Minibinder design against a bacterial BFN domain-containing protein

The target is a BFN domain-containing protein from a bacterium.

Target sequence: MVDRSNDRISLRVAYLITGIHAVPGSNLLLLESSDEPDSVIPVVIGHREAEAIREGLTQNYKERPSPYDLFVNMVEIADQEVVEVLIDKVKKGAYHAKITIVVNDKKIQLDSRTSDAISIALRTHSPFFTTREVFELSRRDKSQYAALIQKQPKITNDEKDGSEFKDFLDEANLEELQEE

Starting binder sequence: MRILEHEVGDNELTIFDLDDVVYDDDSDYDLVLVLNETEDKLYAFNLPKELLKKMSDEEIIEYFEEELRKRGYI

The predicted pose of the binder on its target:
Amino acid sequence: MVDRSNDRISLRVAYLITGIHAVPGSNLLLLESSDEPDSVIPVVIGHREAEAIREGLTQNYKERPSPYDLFVNMVEIADQEVVEVLIDKVKKGAYHAKITIVVNDKKIQLDSRTSDAISIALRTHSPFFTTREVFELSRRDKSQYAALIQKQPKITNDEKDGSEFKDFLDEANLEELQEE
Amino acid sequence: MRILEHEVGDNELTIFDLDDVVYDDDSDYDLVLVLNETEDKLYAFNLPKELLKKMSDEEIIEYFEEELRKRGYI
Repeated sequence: MVDRSNDRISLRVAYLITGIHAVPGSNLLLLESSDEPDSVIPVVIGHREAEAIREGLTQNYKERPSPYDLFVNMVEIADQEVVEVLIDKVKKGAYHAKITIVVNDKKIQLDSRTSDAISIALRTHSPFFTTREVFELSRRDKSQYAALIQKQPKITNDEKDGSEFKDFLDEANLEELQEE
Repeated sequence: MRILEHEVGDNELTIFDLDDVVYDDDSDYDLVLVLNETEDKLYAFNLPKELLKKMSDEEIIEYFEEELRKRGYI
């Protein structure tokens, strides 16, 4: 008998592809699963949503809290916990996501856009998933995106060890700390 | 996804019409990415879905060649 937790496909943000715009516009987000390395799930997201995801990926948050920071702060103040995000269906050409929060030992699910849910998962270090059904419906061969991927470095932390890339990503915040 | 390759002068263009990609939110616009391989530059455009649906491959190529020229990108 297959456990329901085993039916879920774990996802990560693999690439965030941004082009030169005359006006801020849409970006292409590529999600991938470690279990299916030749596939990606492409998602078109807006400019503000892409910036929020980029902030979550780099942990370089602005001093003034974003709405996502406020959401996370409210969850923390209320002694609640974000435990996971799930992209659970595609409806009318758009992804739907659920954010699961534990409230008084009970799980509550909130409906969300996929980009918002990812931004929250990144800030809370929560895992995010999709279902097998959505994955099979939405996945594309990564090779179709090879030329676009070649222009954007893969998003990963495991090959940085405090080198120049890590120092660059941390510099905006570390300058304040190092000046003390 | 519709991928169209086109050369103009020394520029090698690849147009990515992401018409089969699911969106984060409902939208009347589609994202089109235009890669200039020669200059290693990626441009992004948002065009109405209804316009893109009516365009042939040749019309899409001509449209983006003109848009790039207007902006001085080629």

All structures and effects described here are computed, and none is measured by experiment.

Step 1 is p.Phe16Asn, made on the starting design, which is the first parent (the best design so far). Binder Phe16, in strand 2, rests against Leu148 in a target helix. The predicted effect is a much looser hold on the target. The variant cannot be placed on the target with confidence, so there are no new contacts to read. A small polar amide is probably a poor substitute for a ring beside leucine. The parent stays.

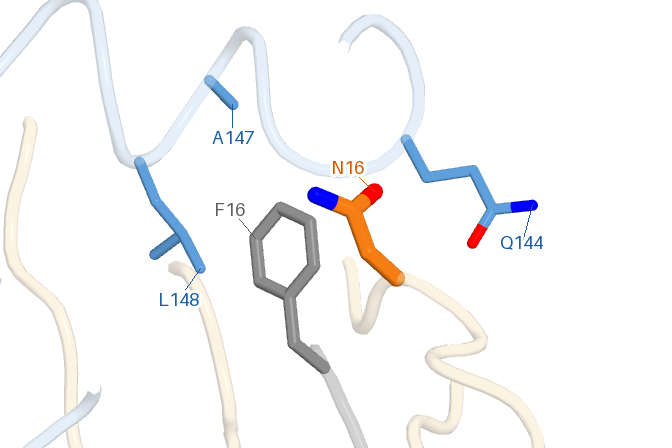
The p.Phe16Asn site near target Gln144, Ala147 and Leu148, with the old side chain gray, the new one orange and target residues blue. Throughout, dashed lines are the polar contacts of just the one model drawn; the text goes by what most predictions agree on, which may be fewer bonds.

Step 2 makes two substitutions in a binder loop, p.Val21Tyr and p.Tyr23Asn. Val21 lies against target Pro42, Val43 and Val44, while Tyr23 touches target Val44 and forms backbone hydrogen bonds with target Gly93 and Tyr95. The predicted outcome is a decline in binding. Tyr21 now bonds to the backbone of target Val44 and reaches target Val90, Gly93, Tyr95, Leu137 and Ser138, and Asn23 bonds to target Val44, Thr114 and Ser115. These largely resemble the parent's contacts at positions 22 and 24, suggesting that the loop slips by one residue. Neither substitution can be blamed alone, and both are dropped.

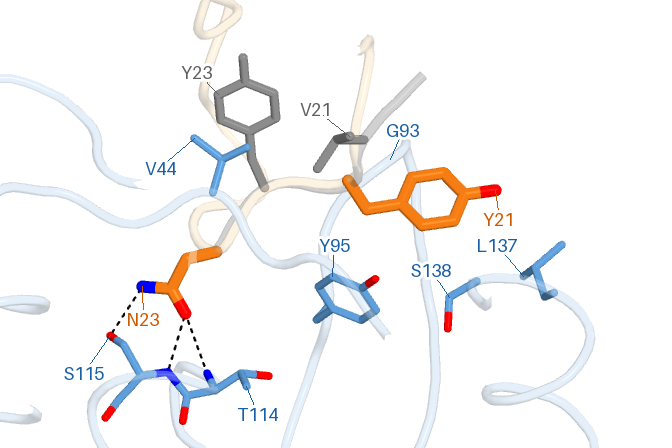
The p.Val21Tyr and p.Tyr23Asn sites with target Val44, Gly93, Tyr95, Thr114, Ser115, Leu137 and Ser138.

In step 3, the p.Val22Ile variant is built from the parent, whose Val22 forms a backbone hydrogen bond with target Val44 and sits against target Val90, Ala94 and Tyr95. It is predicted to be about as strong a binder. Ile22 keeps these contacts and adds target Ser138, while binder Leu35 loses target Ala147. The site seems to accept an extra carbon without rewarding it, and valine is retained.

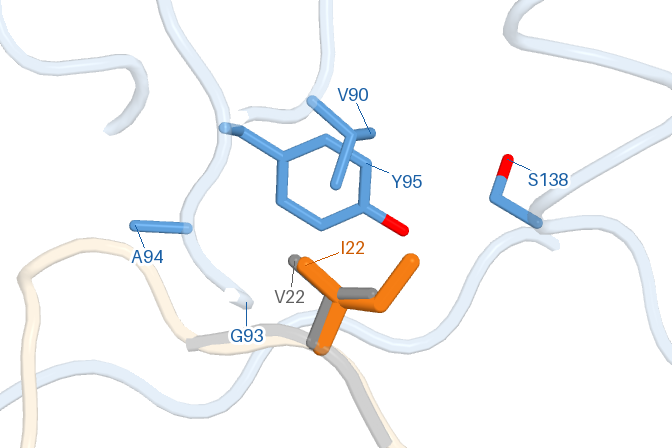
The p.Val22Ile site with target Val90, Gly93, Ala94, Tyr95 and Ser138.

Step 4 is p.Leu42Ser, in binder strand 4. Leu42 contacts target Gly19 and Leu148, and its backbone pairs with target Ile20. Modelled recognition of the target is far poorer than in the parent. Ser42 keeps only the backbone pairing, and nearby binder Ala44 loses its hydrogen bonds to target Ile20 and His21. The leucine side chain probably anchors the strand, which a short polar serine cannot do. Leucine stays.

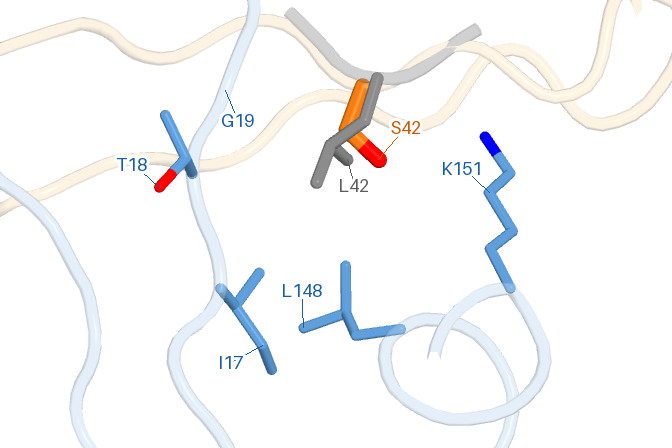
The p.Leu42Ser site with target Ile17, Thr18, Gly19, Leu148 and Lys151.

Step 5 combines p.Asp25Asn and p.Leu31His. Binder Asp25, in the loop, forms a salt bridge with target Arg113, and Leu31, in strand 3, nestles against target Ser26, Asn27, Leu28 and Val44. In the prediction, the pair appears to impair binding severely. Neutral Asn25 only grazes Arg113, and His31 keeps Ser26 and Val44 but loses Asn27 and Leu28. The lost charge, the poorer nonpolar fit or both could be responsible. Neither is kept.

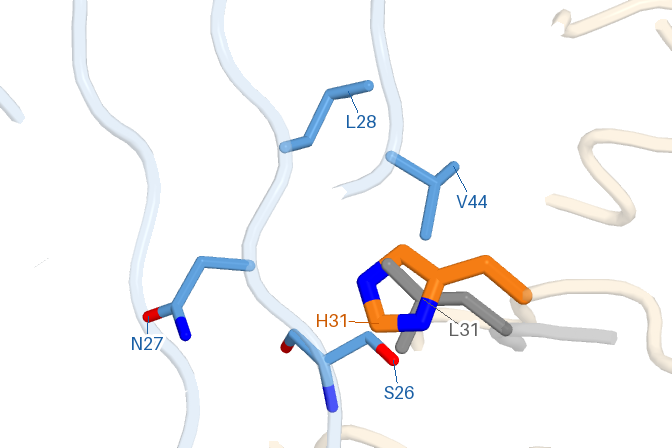
The p.Leu31His site with target Ser26, Asn27, Leu28 and Val44.

Step 6 brings p.Tyr23His and p.Arg71Tyr. Binder Tyr23 touches target Val44 and bonds to the backbone of target Gly93 and Tyr95, whereas Arg71, in helix 2, has no lasting contact with the target. Provided both substitutions are present, the binder's hold is expected to tighten. His23 preserves the tyrosine's contacts, Tyr71 meets target Ala22, and binder Lys41 and Tyr73 now touch target Ile20. Wider coverage of this target loop may explain the gain, although the two substitutions are not tested separately. This variant becomes the parent.

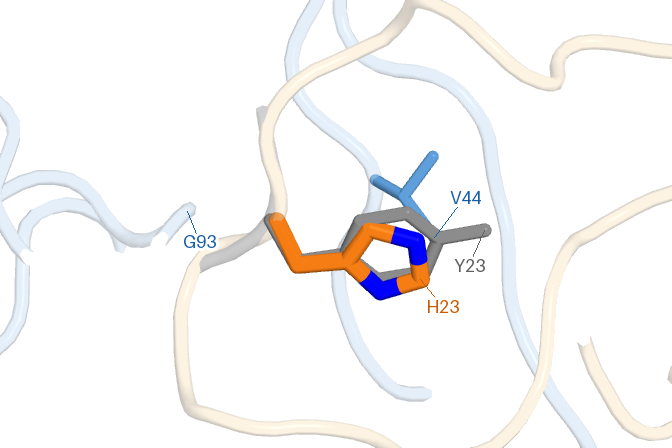
The p.Tyr23His site with target Val44 and Gly93.

Step 7 is p.Val21Arg, replacing the binder valine that lies against target Pro42, Val43 and Val44. The predicted effect is a far looser hold. Arg21 loses those contacts and sits close to target Arg140, and binder Asp20 loses its salt bridge and hydrogen bond to that same arginine. Repulsion between positive charges probably compounds the loss of a compact nonpolar side chain. Valine stays.

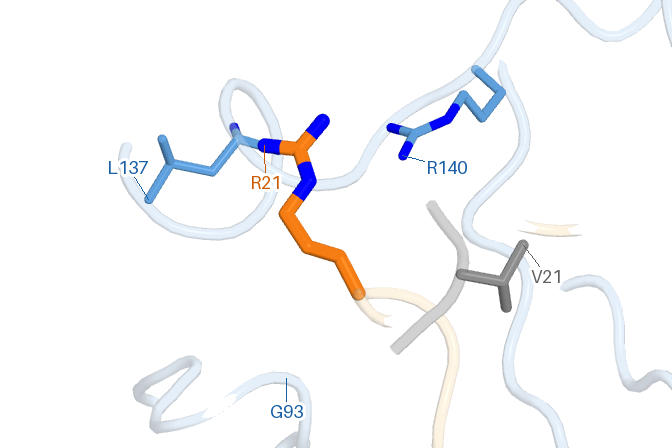
The p.Val21Arg site with target Gly93, Leu137 and Arg140, with the parent binder superimposed on the variant's pose.

Step 8 changes binder strand 3 with p.Leu35Val, where the leucine touches target Ala147 and Lys151. The predicted outcome for binding is essentially no change. Val35 reaches only Lys151, but binder Phe16 picks up Ala147 and binder Tyr73 gains a hydrogen bond to the backbone of target Ala22. These small gains may offset the shorter side chain. The parent is retained.

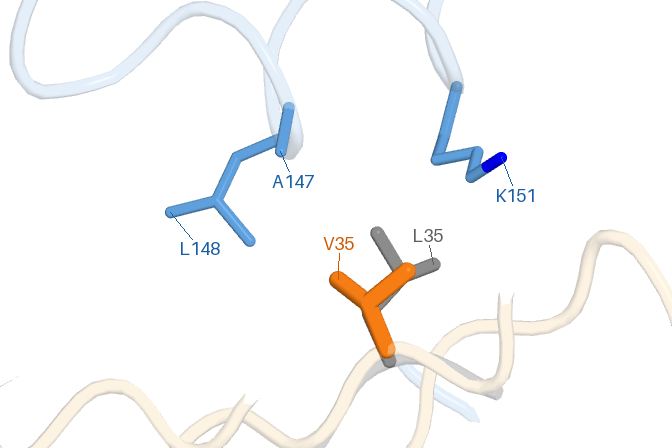
The p.Leu35Val site with target Ala147, Leu148 and Lys151.

In step 9, the variant carries p.Ile3Val and p.Asp24Val. Binder Ile3, in strand 1, just brushes target Gln144. Asp24, in the loop, pairs with the backbone of target Val44, touches target Ile45, forms a salt bridge with target Arg113, and hydrogen-bonds to target Thr114 and Ser115. The variant is the weaker binder by prediction. Val3 makes no persistent contact. Val24 stays in place but loses the salt bridge and side-chain hydrogen bonds, and binder His23 loses its backbone bonds. Removing the carboxylate from this polar site is the likelier cause, though it is not isolated. Both substitutions are dropped.

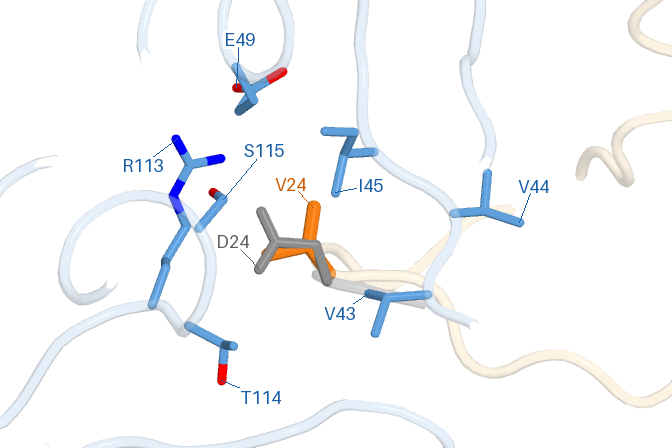
The p.Asp24Val site with target Val43, Val44, Ile45, Glu49, Arg113, Thr114 and Ser115.

Step 10 pairs p.Leu33Met with p.Tyr73Thr. Binder Leu33, in strand 3, contacts target Leu148, and Tyr73, near the C terminus, contacts target Ile20. Computed recognition is about equal to that of the parent. The longer Met33 adds target Ile17 and Leu28, while Thr73 no longer stays in touch with the target. A gain and a loss may cancel, or both may be minor. The parent stays.

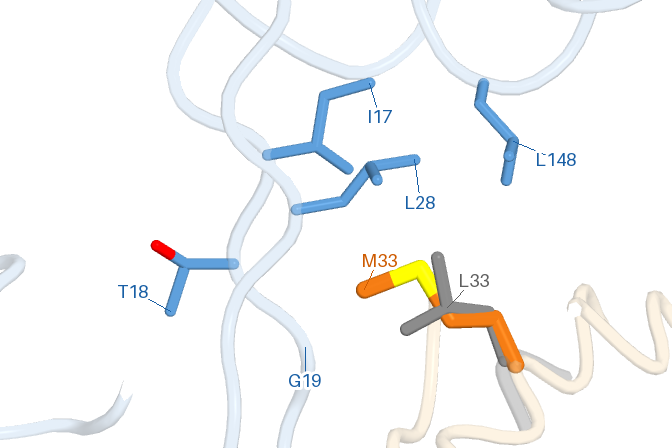
The p.Leu33Met site with target Ile17, Thr18, Gly19, Leu28 and Leu148.

Step 11 introduces p.Val22Thr and p.Leu31Lys. Binder Val22 sits against target Val90, Ala94 and Tyr95, and Leu31 against target Ser26, Asn27, Leu28 and Val44. Together they appear to impair predicted binding greatly. Thr22 keeps the valine's contacts. Lys31 hydrogen-bonds to Ser26 but, like His31 in step 5, loses Asn27 and Leu28. That shared loss suggests a need for a nonpolar residue at 31, although both steps carry a second substitution and the threonine hydroxyl could also be costly. Neither is carried forward.

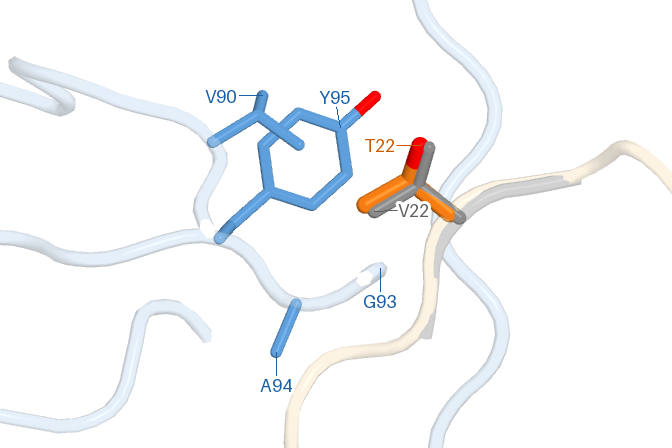
The p.Val22Thr site with target Val90, Gly93, Ala94 and Tyr95.

Step 12 is p.Phe16Tyr, at the binder ring that rests on target Leu148. With this substitution present, the binder's grip is expected to hold about steady. Tyr16 keeps the Leu148 contact. Taken with step 1, this suggests that the bulky ring is what matters and that an added hydroxyl is tolerated. Phenylalanine is retained.

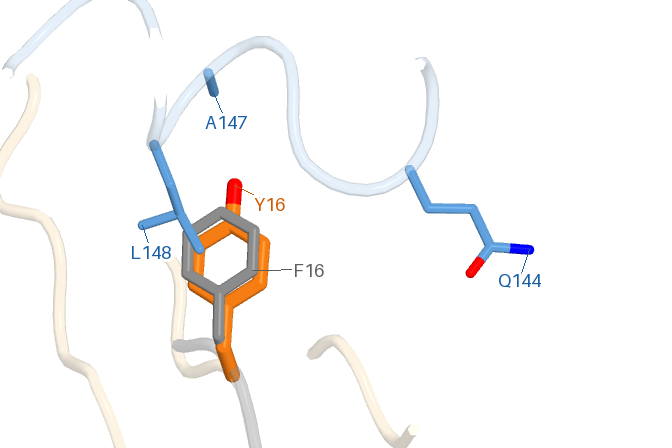
The p.Phe16Tyr site with target Gln144, Ala147 and Leu148.

Step 13 is p.Glu37Gln, at a binder loop residue that forms a salt bridge with target Lys151. The predicted hold is neither tighter nor looser. Gln37 has no regular contact with the target, so the bridge seems to contribute little, perhaps because binder Asp40 also pairs with Lys151. The parent stays.

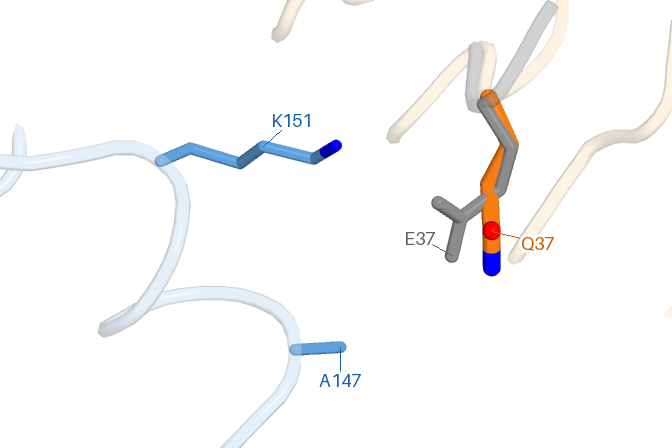
The p.Glu37Gln site with target Ala147 and Lys151.

Step 14 changes binder strand 4 with p.Asn46Asp. Asn46 hydrogen-bonds to both the side chain and the backbone of target Ser26. The predicted outcome is an improvement in binding. Asp46 keeps this bonding and fits more closely against the serine. A carboxylate may accept hydrogen bonds from the hydroxyl and backbone NH more strongly than an amide does. This variant becomes the parent.

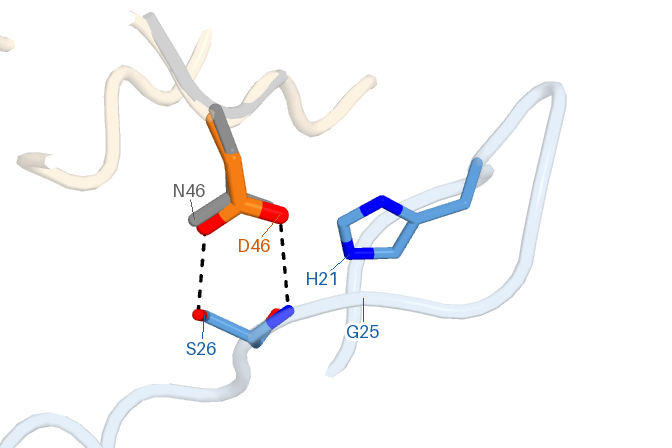
The p.Asn46Asp site with target His21, Gly25 and Ser26.

In step 15, the variant is built with p.Asp24Lys and p.Asp46Asn. Binder Asp24 engages target Val44, Ile45, Arg113, Thr114 and Ser115, and Asp46 bonds to target Ser26. It is predicted to be much the weaker binder. Lys24 finds a salt bridge with target Glu49, but it puts positive charge beside Arg113 and loses the bonds to Thr114 and Ser115. Binder His23 again loses its backbone bonds, and Asn46 holds only the Ser26 side chain. Undoing step 14 presumably explains part of the drop, and the charge reversal probably deepens it. Both aspartates stay.

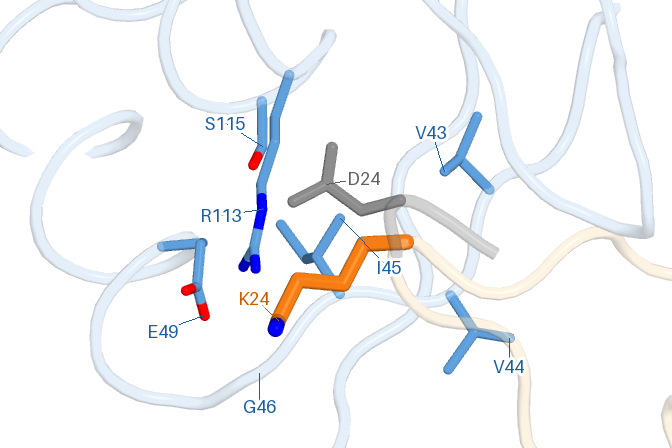
The p.Asp24Lys site with target Val43, Val44, Ile45, Gly46, Glu49, Arg113 and Ser115.

Step 16 is p.Asp25Glu. In the current parent, binder Asp25 touches target Arg113 without a salt bridge. Modelled recognition of the target roughly equals the parent's. The longer Glu25 does form the bridge, which may add little because binder Asp24 already pairs with that arginine. Aspartate is retained.

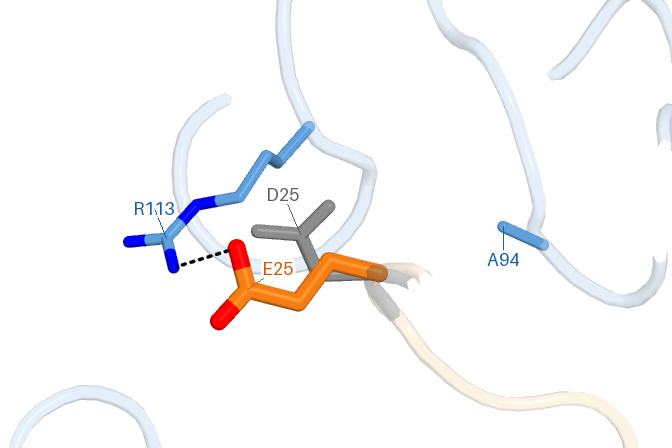
The p.Asp25Glu site with target Ala94 and Arg113.

Step 17 makes p.Ala44Met and p.Phe45Leu in binder strand 4. Ala44 lies against target Gly19 and His21 and hydrogen-bonds through its backbone to target Ile20 and His21, while Phe45 only skims His21. The pair appears to impair binding in the model. Met44 reaches further, to target Thr18 and Asn27, but loses the bond to His21, and Leu45 has no stable contact. Binder Leu31 also loses target Leu28, and binder Leu42 loses target Gly19. Methionine may crowd its neighbors, though the loss of the phenylalanine could contribute. Both are dropped.

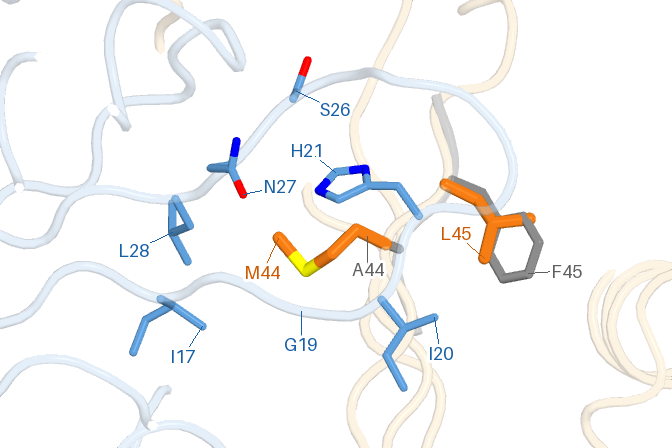
The p.Ala44Met and p.Phe45Leu sites with target Ile17, Gly19, Ile20, His21, Ser26, Asn27 and Leu28.

Step 18 is p.Val22Pro. Binder Val22 bonds to the backbone of target Val44 and contacts target Val90, Gly93, Ala94 and Tyr95. With proline present, the hold is expected to stay about the same. Pro22 loses only Ala94. Proline has no backbone NH, so the surviving bond presumably uses its carbonyl, and its nonpolar ring seems to fill the site adequately. The parent stays.

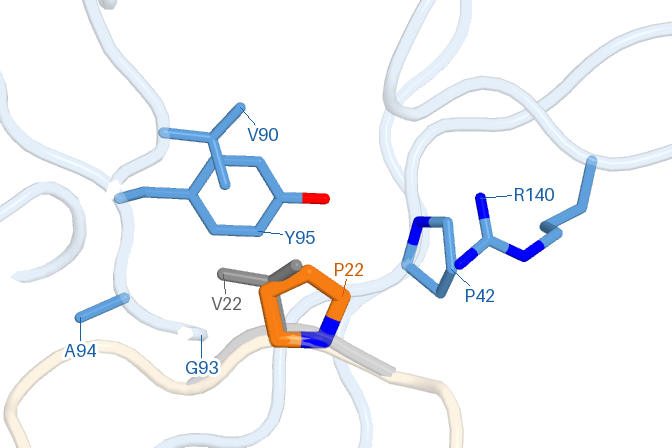
The p.Val22Pro site with target Pro42, Val90, Gly93, Ala94, Tyr95 and Arg140.

The best design overall is the step 14 variant, carrying p.Tyr23His, p.Asn46Asp and p.Arg71Tyr. It is predicted to bind far better than the starting design, and its interface is modelled with confidence.

Final binder sequence: MRILEHEVGDNELTIFDLDDVVHDDDSDYDLVLVLNETEDKLYAFDLPKELLKKMSDEEIIEYFEEELRKYGYI

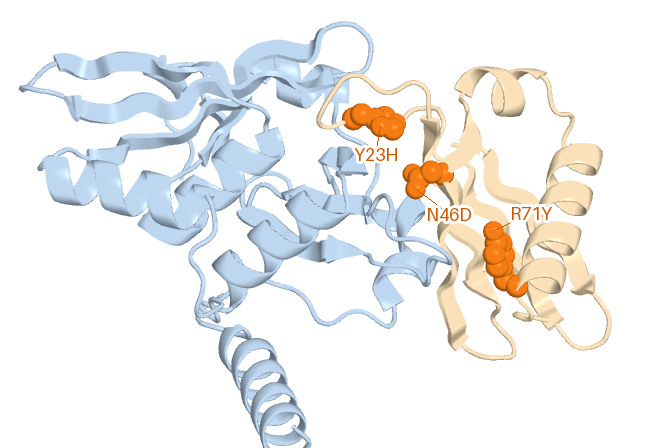
The final complex, with the target pale blue, the binder pale orange and the side chains that differ from the start as orange spheres.

Against this target, the predictions favor a binder that makes backbone hydrogen bonds in two places: through loop positions 22 to 24 with target Val44, Gly93 and Tyr95, and through strand positions 42 and 44 with target Ile20 and His21. Nonpolar side chains support both. The binder fares best with an aromatic ring at 16 and leucine at 42 against target Leu148, valine at 21 and, probably, leucine at 31 against target Leu28 and Val44. Position 22 accepts valine, isoleucine or proline. His23 and Tyr71 are favored as a pair, with the tyrosine reaching target Ala22.

The predictions also favor aspartate at binder position 24, facing target Arg113, Thr114 and Ser115, and at 46, facing target Ser26. Binder Asp20 pairs with target Arg140, while a salt bridge from position 25 or 37 makes little difference by itself. The models argue against small polar residues at binder positions 16 and 42 and against positive charge near target Arg140. On the less certain evidence of paired substitutions, they also disfavor valine or lysine at 24, polar residues at 31, and bulky residues at 21 or 44.